User: The target is a DUF551 domain-containing protein from Cronobacter sakazakii: MEWIKCSERMPPDETPVLVNFNGEPRIGEIRWDHPTNEESYQSFRYWDCPYNDGQSWEVFDITHWMPLPAMPAE
The starting antibody Fv is: VH: QVQLKESGPGLVAPSQSLSITCTVSGFSLTDKAVHWVRQPPGKGLEWLGVIYINGDTDYNSALMSRLSINRDNSKSQVFLKLNSLQTDDTAIYYCARFSVTPRSFKAYWGQGTLVTVSA VL: DIQMTQSPASLSASVGETVTITCRASENIDGEVAWYQHKQGKSPQLLVYNANILAEGVPSRFSGSGSGTQFSLKINSLQPEDFGSYYCQHYNTIPLTFGGGTKLEIK

Folding the sequences together gives this model.
Amino acid sequence: MEWIKCSERMPPDETPVLVNFNGEPRIGEIRWDHPTNEESYQSFRYWDCPYNDGQSWEVFDITHWMPLPAMPAE
Amino acid sequence: QVQLKESGPGLVAPSQSLSITCTVSGFSLTDKAVHWVRQPPGKGLEWLGVIYINGDTDYNSALMSRLSINRDNSKSQVFLKLNSLQTDDTAIYYCARFSVTPRSFKAYWGQGTLVTVSA
Amino acid sequence: DIQMTQSPASLSASVGETVTITCRASENIDGEVAWYQHKQGKSPQLLVYNANILAEGVPSRFSGSGSGTQFSLKINSLQPEDFGSYYCQHYNTIPLTFGGGTKLEIK
Repeated sequence: MEWIKCSERMPPDETPVLVNFNGEPRIGEIRWDHPTNEESYQSFRYWDCPYNDGQSWEVFDITHWMPLPAMPAE
Repeated sequence: QVQLKESGPGLVAPSQSLSITCTVSGFSLTDKAVHWVRQPPGKGLEWLGVIYINGDTDYNSALMSRLSINRDNSKSQVFLKLNSLQTDDTAIYYCARFSVTPRSFKAYWGQGTLVTVSA
Repeated sequence: DIQMTQSPASLSASVGETVTITCRASENIDGEVAWYQHKQGKSPQLLVYNANILAEGVPSRFSGSGSGTQFSLKINSLQPEDFGSYYCQHYNTIPLTFGGGTKLEIK
């Protein structure tokens, strides 16, 4: 398994992956924040933590990612 | 208040190295990345590189063999070093913060420092 | 790397005219484009971000549009203080490249 530089290739949208946040592994996924008012019609991209509500990061605060490992077989 | 301020040597001889210090305030270097941009006389803005919150860097591919960016988090300072200077490295050098926050984009620029490379 | 092709390189217009500056990205960048005004002796100033959102404090005569690969900055009713250079910048991926710039001269 190898860390992938975000500047070379981003993961697919809405796909949980392992990210390197300041040397700490976290789970994140790329999502788009859609405006709720009519003044903006463009969406904003960010990293979301699917298992920790309210936690997010700017796109460029995460430099590396890798696919999550498969769960162990029973 | 977010501020960035460049301090550079002014005049440097060819073949020597350029060192510029960006001093930031109003944020921590572990919270926001810092970018470097330059503008040669009569030319456009050229992105040079970035130091990320984790200390990793990326560089303009045309300059990466001569360019390095480092930081000292405790002093709130980012350092640009460009080796093997040529006269066409003459430019105004800026440090900047480009932050995408929810429903916003913020750009903070230093005032710029002119570096002239001349014999 | 994503290239931003900006046109025109220079433009002359009279006070009160409307002008449009364009940028084309070499690949899809969704709406991740900023526009700057850069006057000699000053740092660049953000005008528009996310393609069409006016930055705080920027006069409403400025507007941005576009998505995907084609983007425009429009300046209605030009004022004398609008002369200077204008740049697009994408922030889709590193490097955050700029367009070649447009020098706007007021007749």
How does it sit?

Expert: Structures and binding outcomes here are all predictions from modelling, not measurements. H: and L: mark the binder's heavy and light chains, each numbered sequentially; target residues have no prefix.

The heavy chain covers F21, F60 and T63, with salt bridges from H:K32 to E58, H:D58 to K5 and H:R103 to D33. The light chain lies against W32, Y41, F44 and F60, and L:E32 pairs with R45. This design is our first reference.

User: Explain what H:L29Y, H:I53L, H:N54S and L:N52K together do to binding.

Expert: They severely impair predicted binding, leaving no reliable pose. In the reference, H:I53 rests on F21, N22 and D61, H:N54 hydrogen-bonds to T63, and L:N52 to Y41, while H:L29 has no steady contact. Several contacts are at risk, so no single mutation can be blamed.

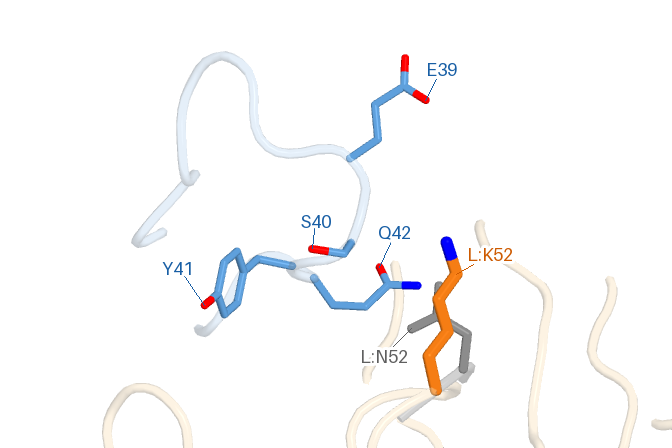
L:N52K near target S40, Y41 and Q42, with the old side chain gray, the new one orange and target residues blue. Only one of the repeated predictions is pictured each time, with dashes for its possible hydrogen bonds; a bond that most other predictions lack is treated as absent in the text.

User: How does the variant with L:E32K, L:Y49D, L:N52M and L:I94Y look?

Expert: Very poor: predicted binding collapses, with no trustworthy pose. The original residues contact R45, F44, Y41 and F60, respectively. Lysine facing positive R45 is a plausible culprit, though the effects cannot be separated.

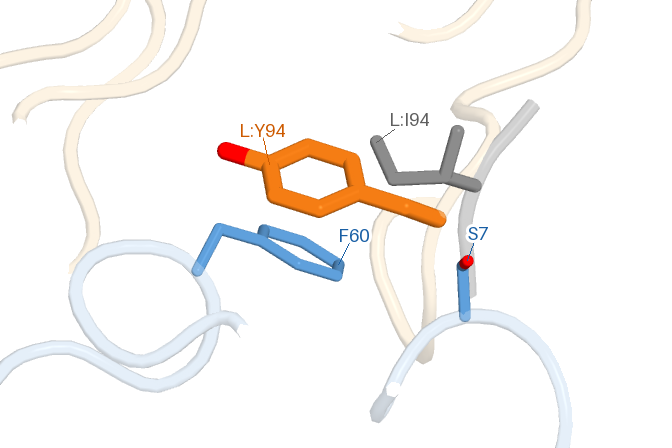
L:I94Y near target S7 and F60, with the variant overlaid on the earlier design's pose.

User: What is the net effect of H:V100H, H:T101F, L:N50W and L:Y91E?

Expert: A net loss in predicted binding. In CDR-H3, H:H100 keeps the backbone bond to E58, and H:F101 adds packing on S56 and E58. L:E91, like the tyrosine, only grazes the target. L:W50 lies on P35 and F44 but loses the bond to Q42's backbone, while L:Y49 and L:I53 come off F44. The added bulk may crowd that patch.

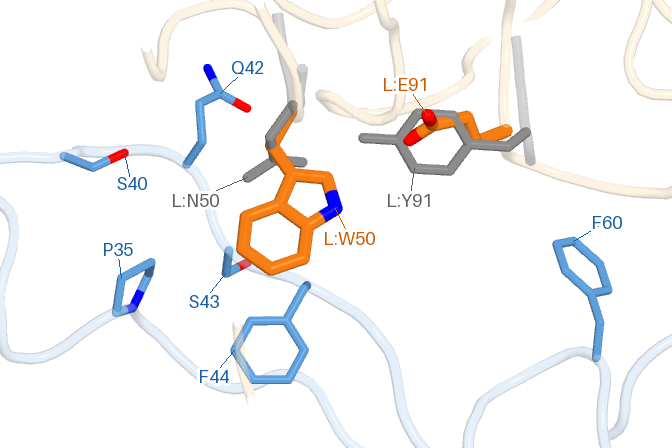
L:N50W and L:Y91E with target P35, Q42, F44 and F60.

User: Do H:A33L, L:G31H, L:N92Q and L:T93L leave the target bound more firmly?

Expert: Yes, more firmly in the prediction, and this becomes the reference. Three positions with little or no contact now engage: H:L33 meets F60, L:L93 meets M10, and L:H31 lies against W32 while hydrogen-bonding to S43's backbone. L:Q92 retains the backbone bond to R45. Covering hydrophobic surface plausibly outweighs the bonds lost from H:D56 to T63 and H:V100 to E58, but the credit belongs to the group.

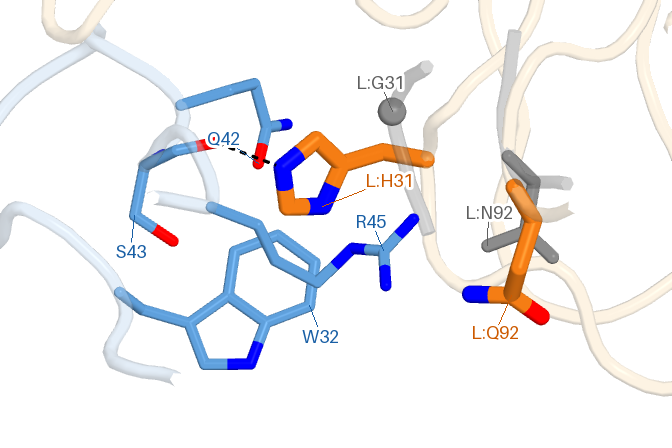
L:G31H and L:N92Q with target W32, Q42, S43 and R45.

User: Are H:D56N, H:D58E, L:Y49L and L:Q92M likely to make the binder stickier?

Expert: No, it is predicted to be far less sticky, with no dependable pose. In the reference, H:D56 is peripheral, H:D58 bonds to K5 and S7, framework residue L:Y49 lies on F44, and L:Q92 bonds to R45 through backbone. Even these fairly conservative swaps may upset the fit, but which one matters is unclear.

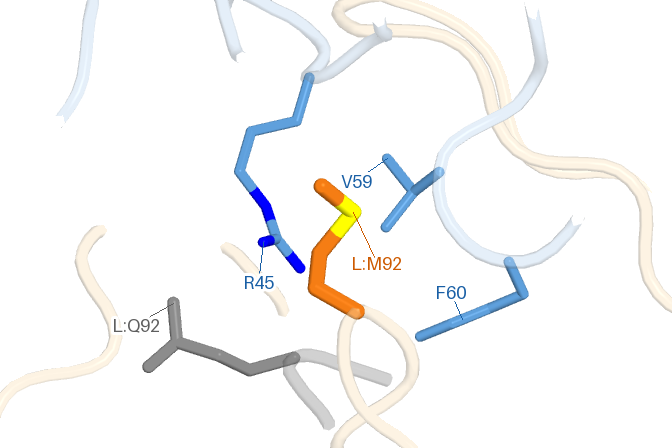
L:Q92M near target R45, V59 and F60, with the variant superposed on the earlier design's pose.

User: Explain what H:L33V does.

Expert: It impairs predicted binding. Valine in this CDR-H1 position still touches F60. H:N54 loses its packing on N22, although new contacts appear with F21, E58 and Y46. The contacts give no clear answer, but leucine's longer reach may fit F60 better.

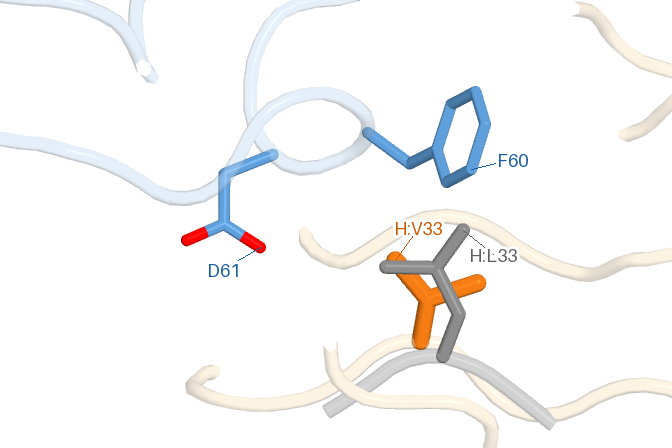
H:L33V beside target F60 and D61.

User: How does H:R103N look?

Expert: Poor: predicted binding deteriorates. In the current reference this CDR-H3 arginine only brushes F44, and asparagine brushes P35 and F44, so direct contacts explain little. Arginine pairs with D33 in the starting model, so losing a positive charge near that acid may matter.

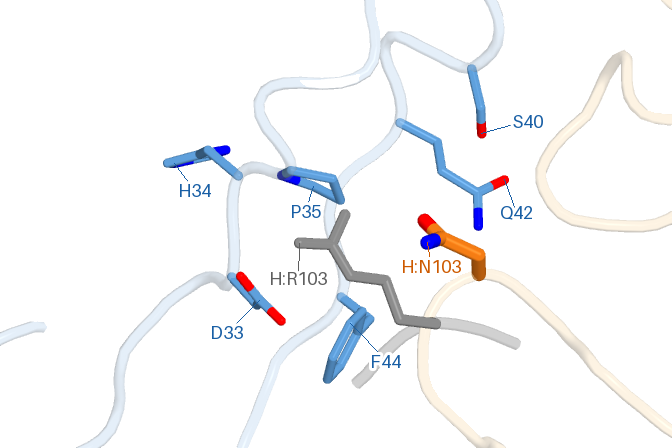
H:R103N with target D33, P35 and F44.

User: What is the net effect of L:E32D?

Expert: A large predicted loss, and no convincing pose remains. The CDR-L1 glutamate packs against W32 and R45 and forms a salt bridge with R45. Aspartate keeps the charge but is one carbon shorter, suggesting that reach matters as well.

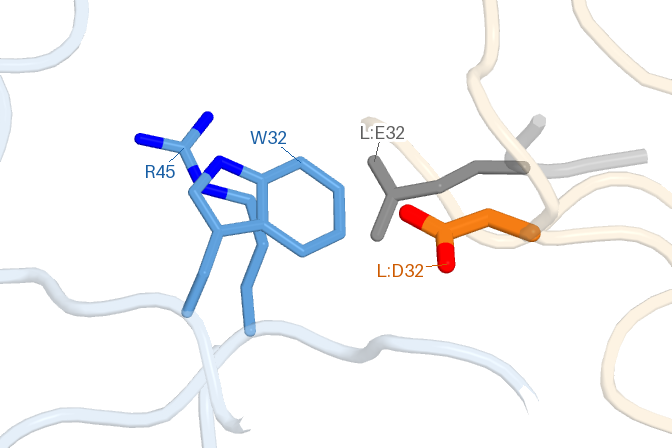
L:E32D beside target W32 and R45.

User: Does L:E32R hold the target more firmly than the reference does?

Expert: No, far less firmly by prediction, again without a reliable pose. Arginine replaces R45's acidic partner with a like charge, which probably repels it. Alongside the aspartate result, this suggests the site needs both glutamate's charge and its length.

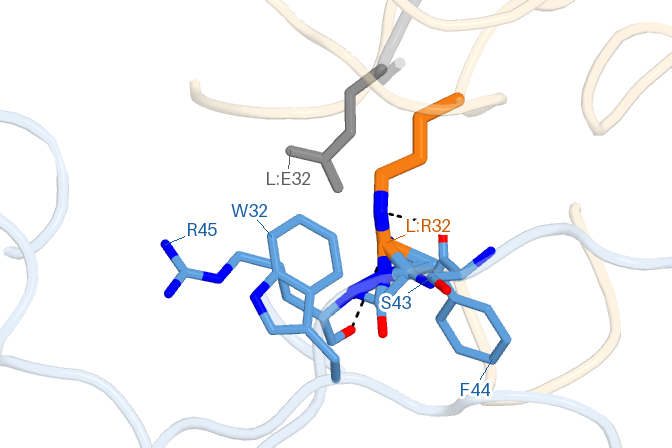
L:E32R with target W32, F44 and R45.

User: Is H:I53K likely to make the binder stickier?

Expert: No, it is expected to be less sticky. In CDR-H2, lysine keeps isoleucine's packing on D61 and adds a salt bridge to it. H:V100 gains contact with F60, while H:N54 loses N22. The new ion pair may not repay the cost of stripping water from its charges.

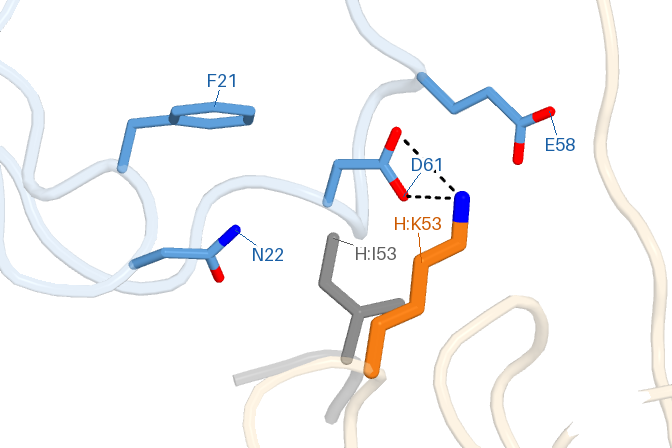
H:I53K with target F21, N22, E58 and D61.

User: Explain what L:N52A does.

Expert: It enhances predicted binding, so it joins the reference. By this stage the CDR-L2 asparagine has lost its initial bond to Y41 and merely skims Q42. Alanine packs against Y41, and neighboring L:I53 now does too. A small nonpolar side chain seems to let the ring settle closer.

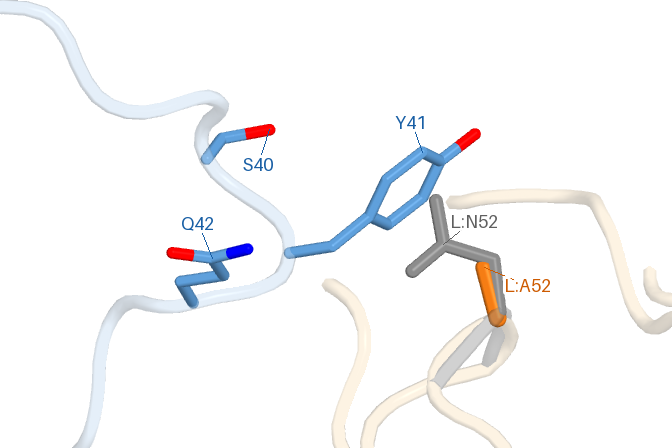
L:N52A near target S40, Y41 and Q42.

User: How does H:V100Y look?

Expert: Unremarkable: predicted binding is about unchanged, and valine stays. Valine has only glancing contact with F44, R45 and E58. Tyrosine packs on F44, R45 and V59 and hydrogen-bonds to R45's backbone. Why these extra contacts bring no gain is unclear.

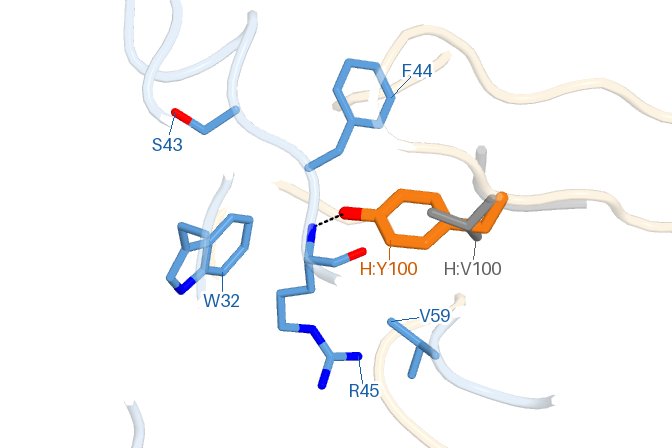
H:V100Y with target F44, R45 and V59.

User: What is the net effect of H:T101G?

Expert: A net gain in predicted binding, making this the new reference. Neither threonine nor glycine has much contact with the target, but the neighbors change. H:S99 now hydrogen-bonds to E58, and H:V100 packs on V59 with a backbone-to-backbone bond, although L:L93 loses M10. Glycine's flexibility probably lets CDR-H3 lie along that target loop.

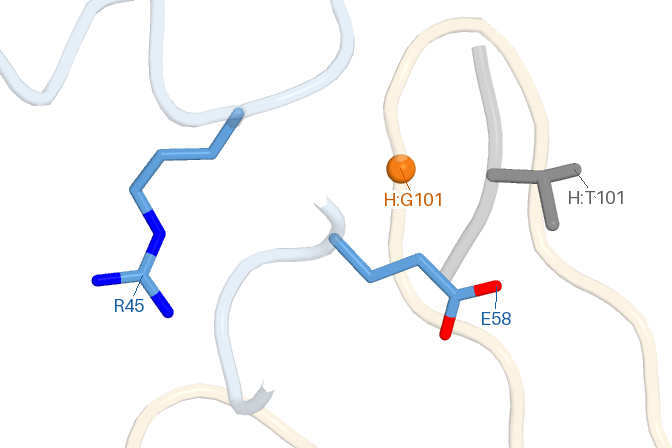
H:T101G near target R45 and E58.

User: Does L:Y91L leave the target more firmly bound?

Expert: No, the prediction is much weaker binding. Both side chains at this CDR-L3 position only graze R45 and F60. Yet the H:S99 bond to E58 and the H:V100 contacts with V59 vanish, even as H:D58 regains S7 and L:L93 regains M10. The tyrosine may support CDR-H3 from within the antibody.

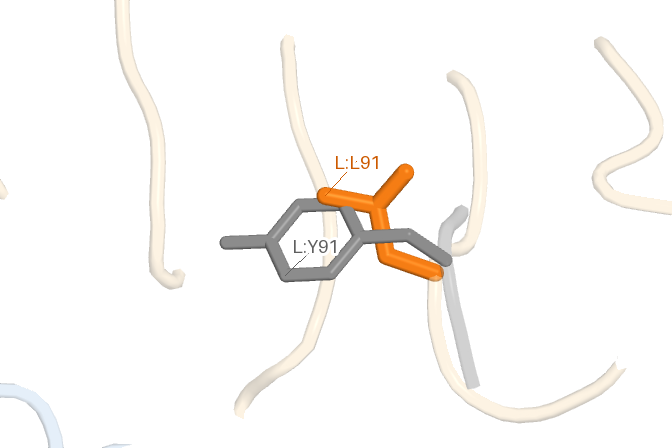
L:Y91L, with no target residue close enough to be drawn.

User: Are H:R103E, L:H31F, L:L93T and L:I94A likely to make the binder stickier?

Expert: No, predicted binding weakens. H:R103 pairs with D33 in this reference, whereas glutamate makes no steady contact. L:F31 keeps the packing on W32, Y41 and S43 and adds T36, but lacks histidine's hydrogen bonds to the S40 and S43 backbones. L:A94 largely gives up F60, L:T93 stays marginal, and H:P102 leaves S56. Any of these losses could contribute.

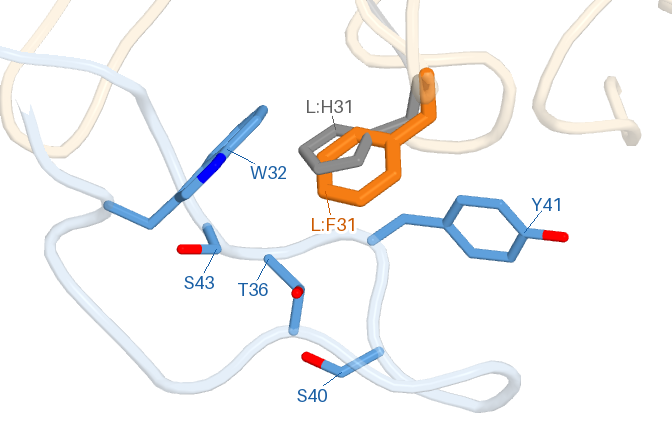
L:H31F with target W32, T36, S40, Y41 and S43.

User: Which design is best overall?

Expert: The one carrying H:A33L, H:T101G, L:G31H, L:N52A, L:N92Q and L:T93L. It has a confidently modelled interface and is predicted to bind far better than the start: VH: QVQLKESGPGLVAPSQSLSITCTVSGFSLTDKLVHWVRQPPGKGLEWLGVIYINGDTDYNSALMSRLSINRDNSKSQVFLKLNSLQTDDTAIYYCARFSVGPRSFKAYWGQGTLVTVSA VL: DIQMTQSPASLSASVGETVTITCRASENIDHEVAWYQHKQGKSPQLLVYNAAILAEGVPSRFSGSGSGTQFSLKINSLQPEDFGSYYCQHYQLIPLTFGGGTKLEIK

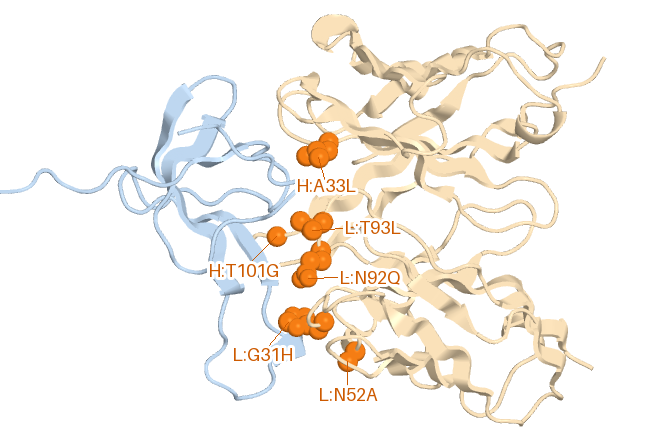
The whole final complex, with the target pale blue, the binder pale orange and side chains that differ from the start as orange spheres.

User: What does this target want from a binder?

Expert: The predictions favor hydrophobic cover for its aromatic residues. F60 takes H:L33, H:V100, L:I94 and L:L96, F44 takes L:Y49 and L:N50, and Y41 suits a small alanine at L:52 beside L:I53. Histidine at L:31 both packs on W32 and bonds to the target's backbone.

Around these, they favor well-placed charges: above all glutamate at L:32 for R45, along with H:R103 for D33, H:K32 for E58 and H:D58 for K5. Glycine at H:101 and tyrosine at L:91 appear to help CDR-H3 meet E58 and V59, despite hardly touching the target themselves.

They argue against shortening L:E32 or reversing its charge, trimming H:L33, replacing H:R103 or L:Y91, and putting lysine at H:53. An extra contact or salt bridge does not by itself improve predicted binding.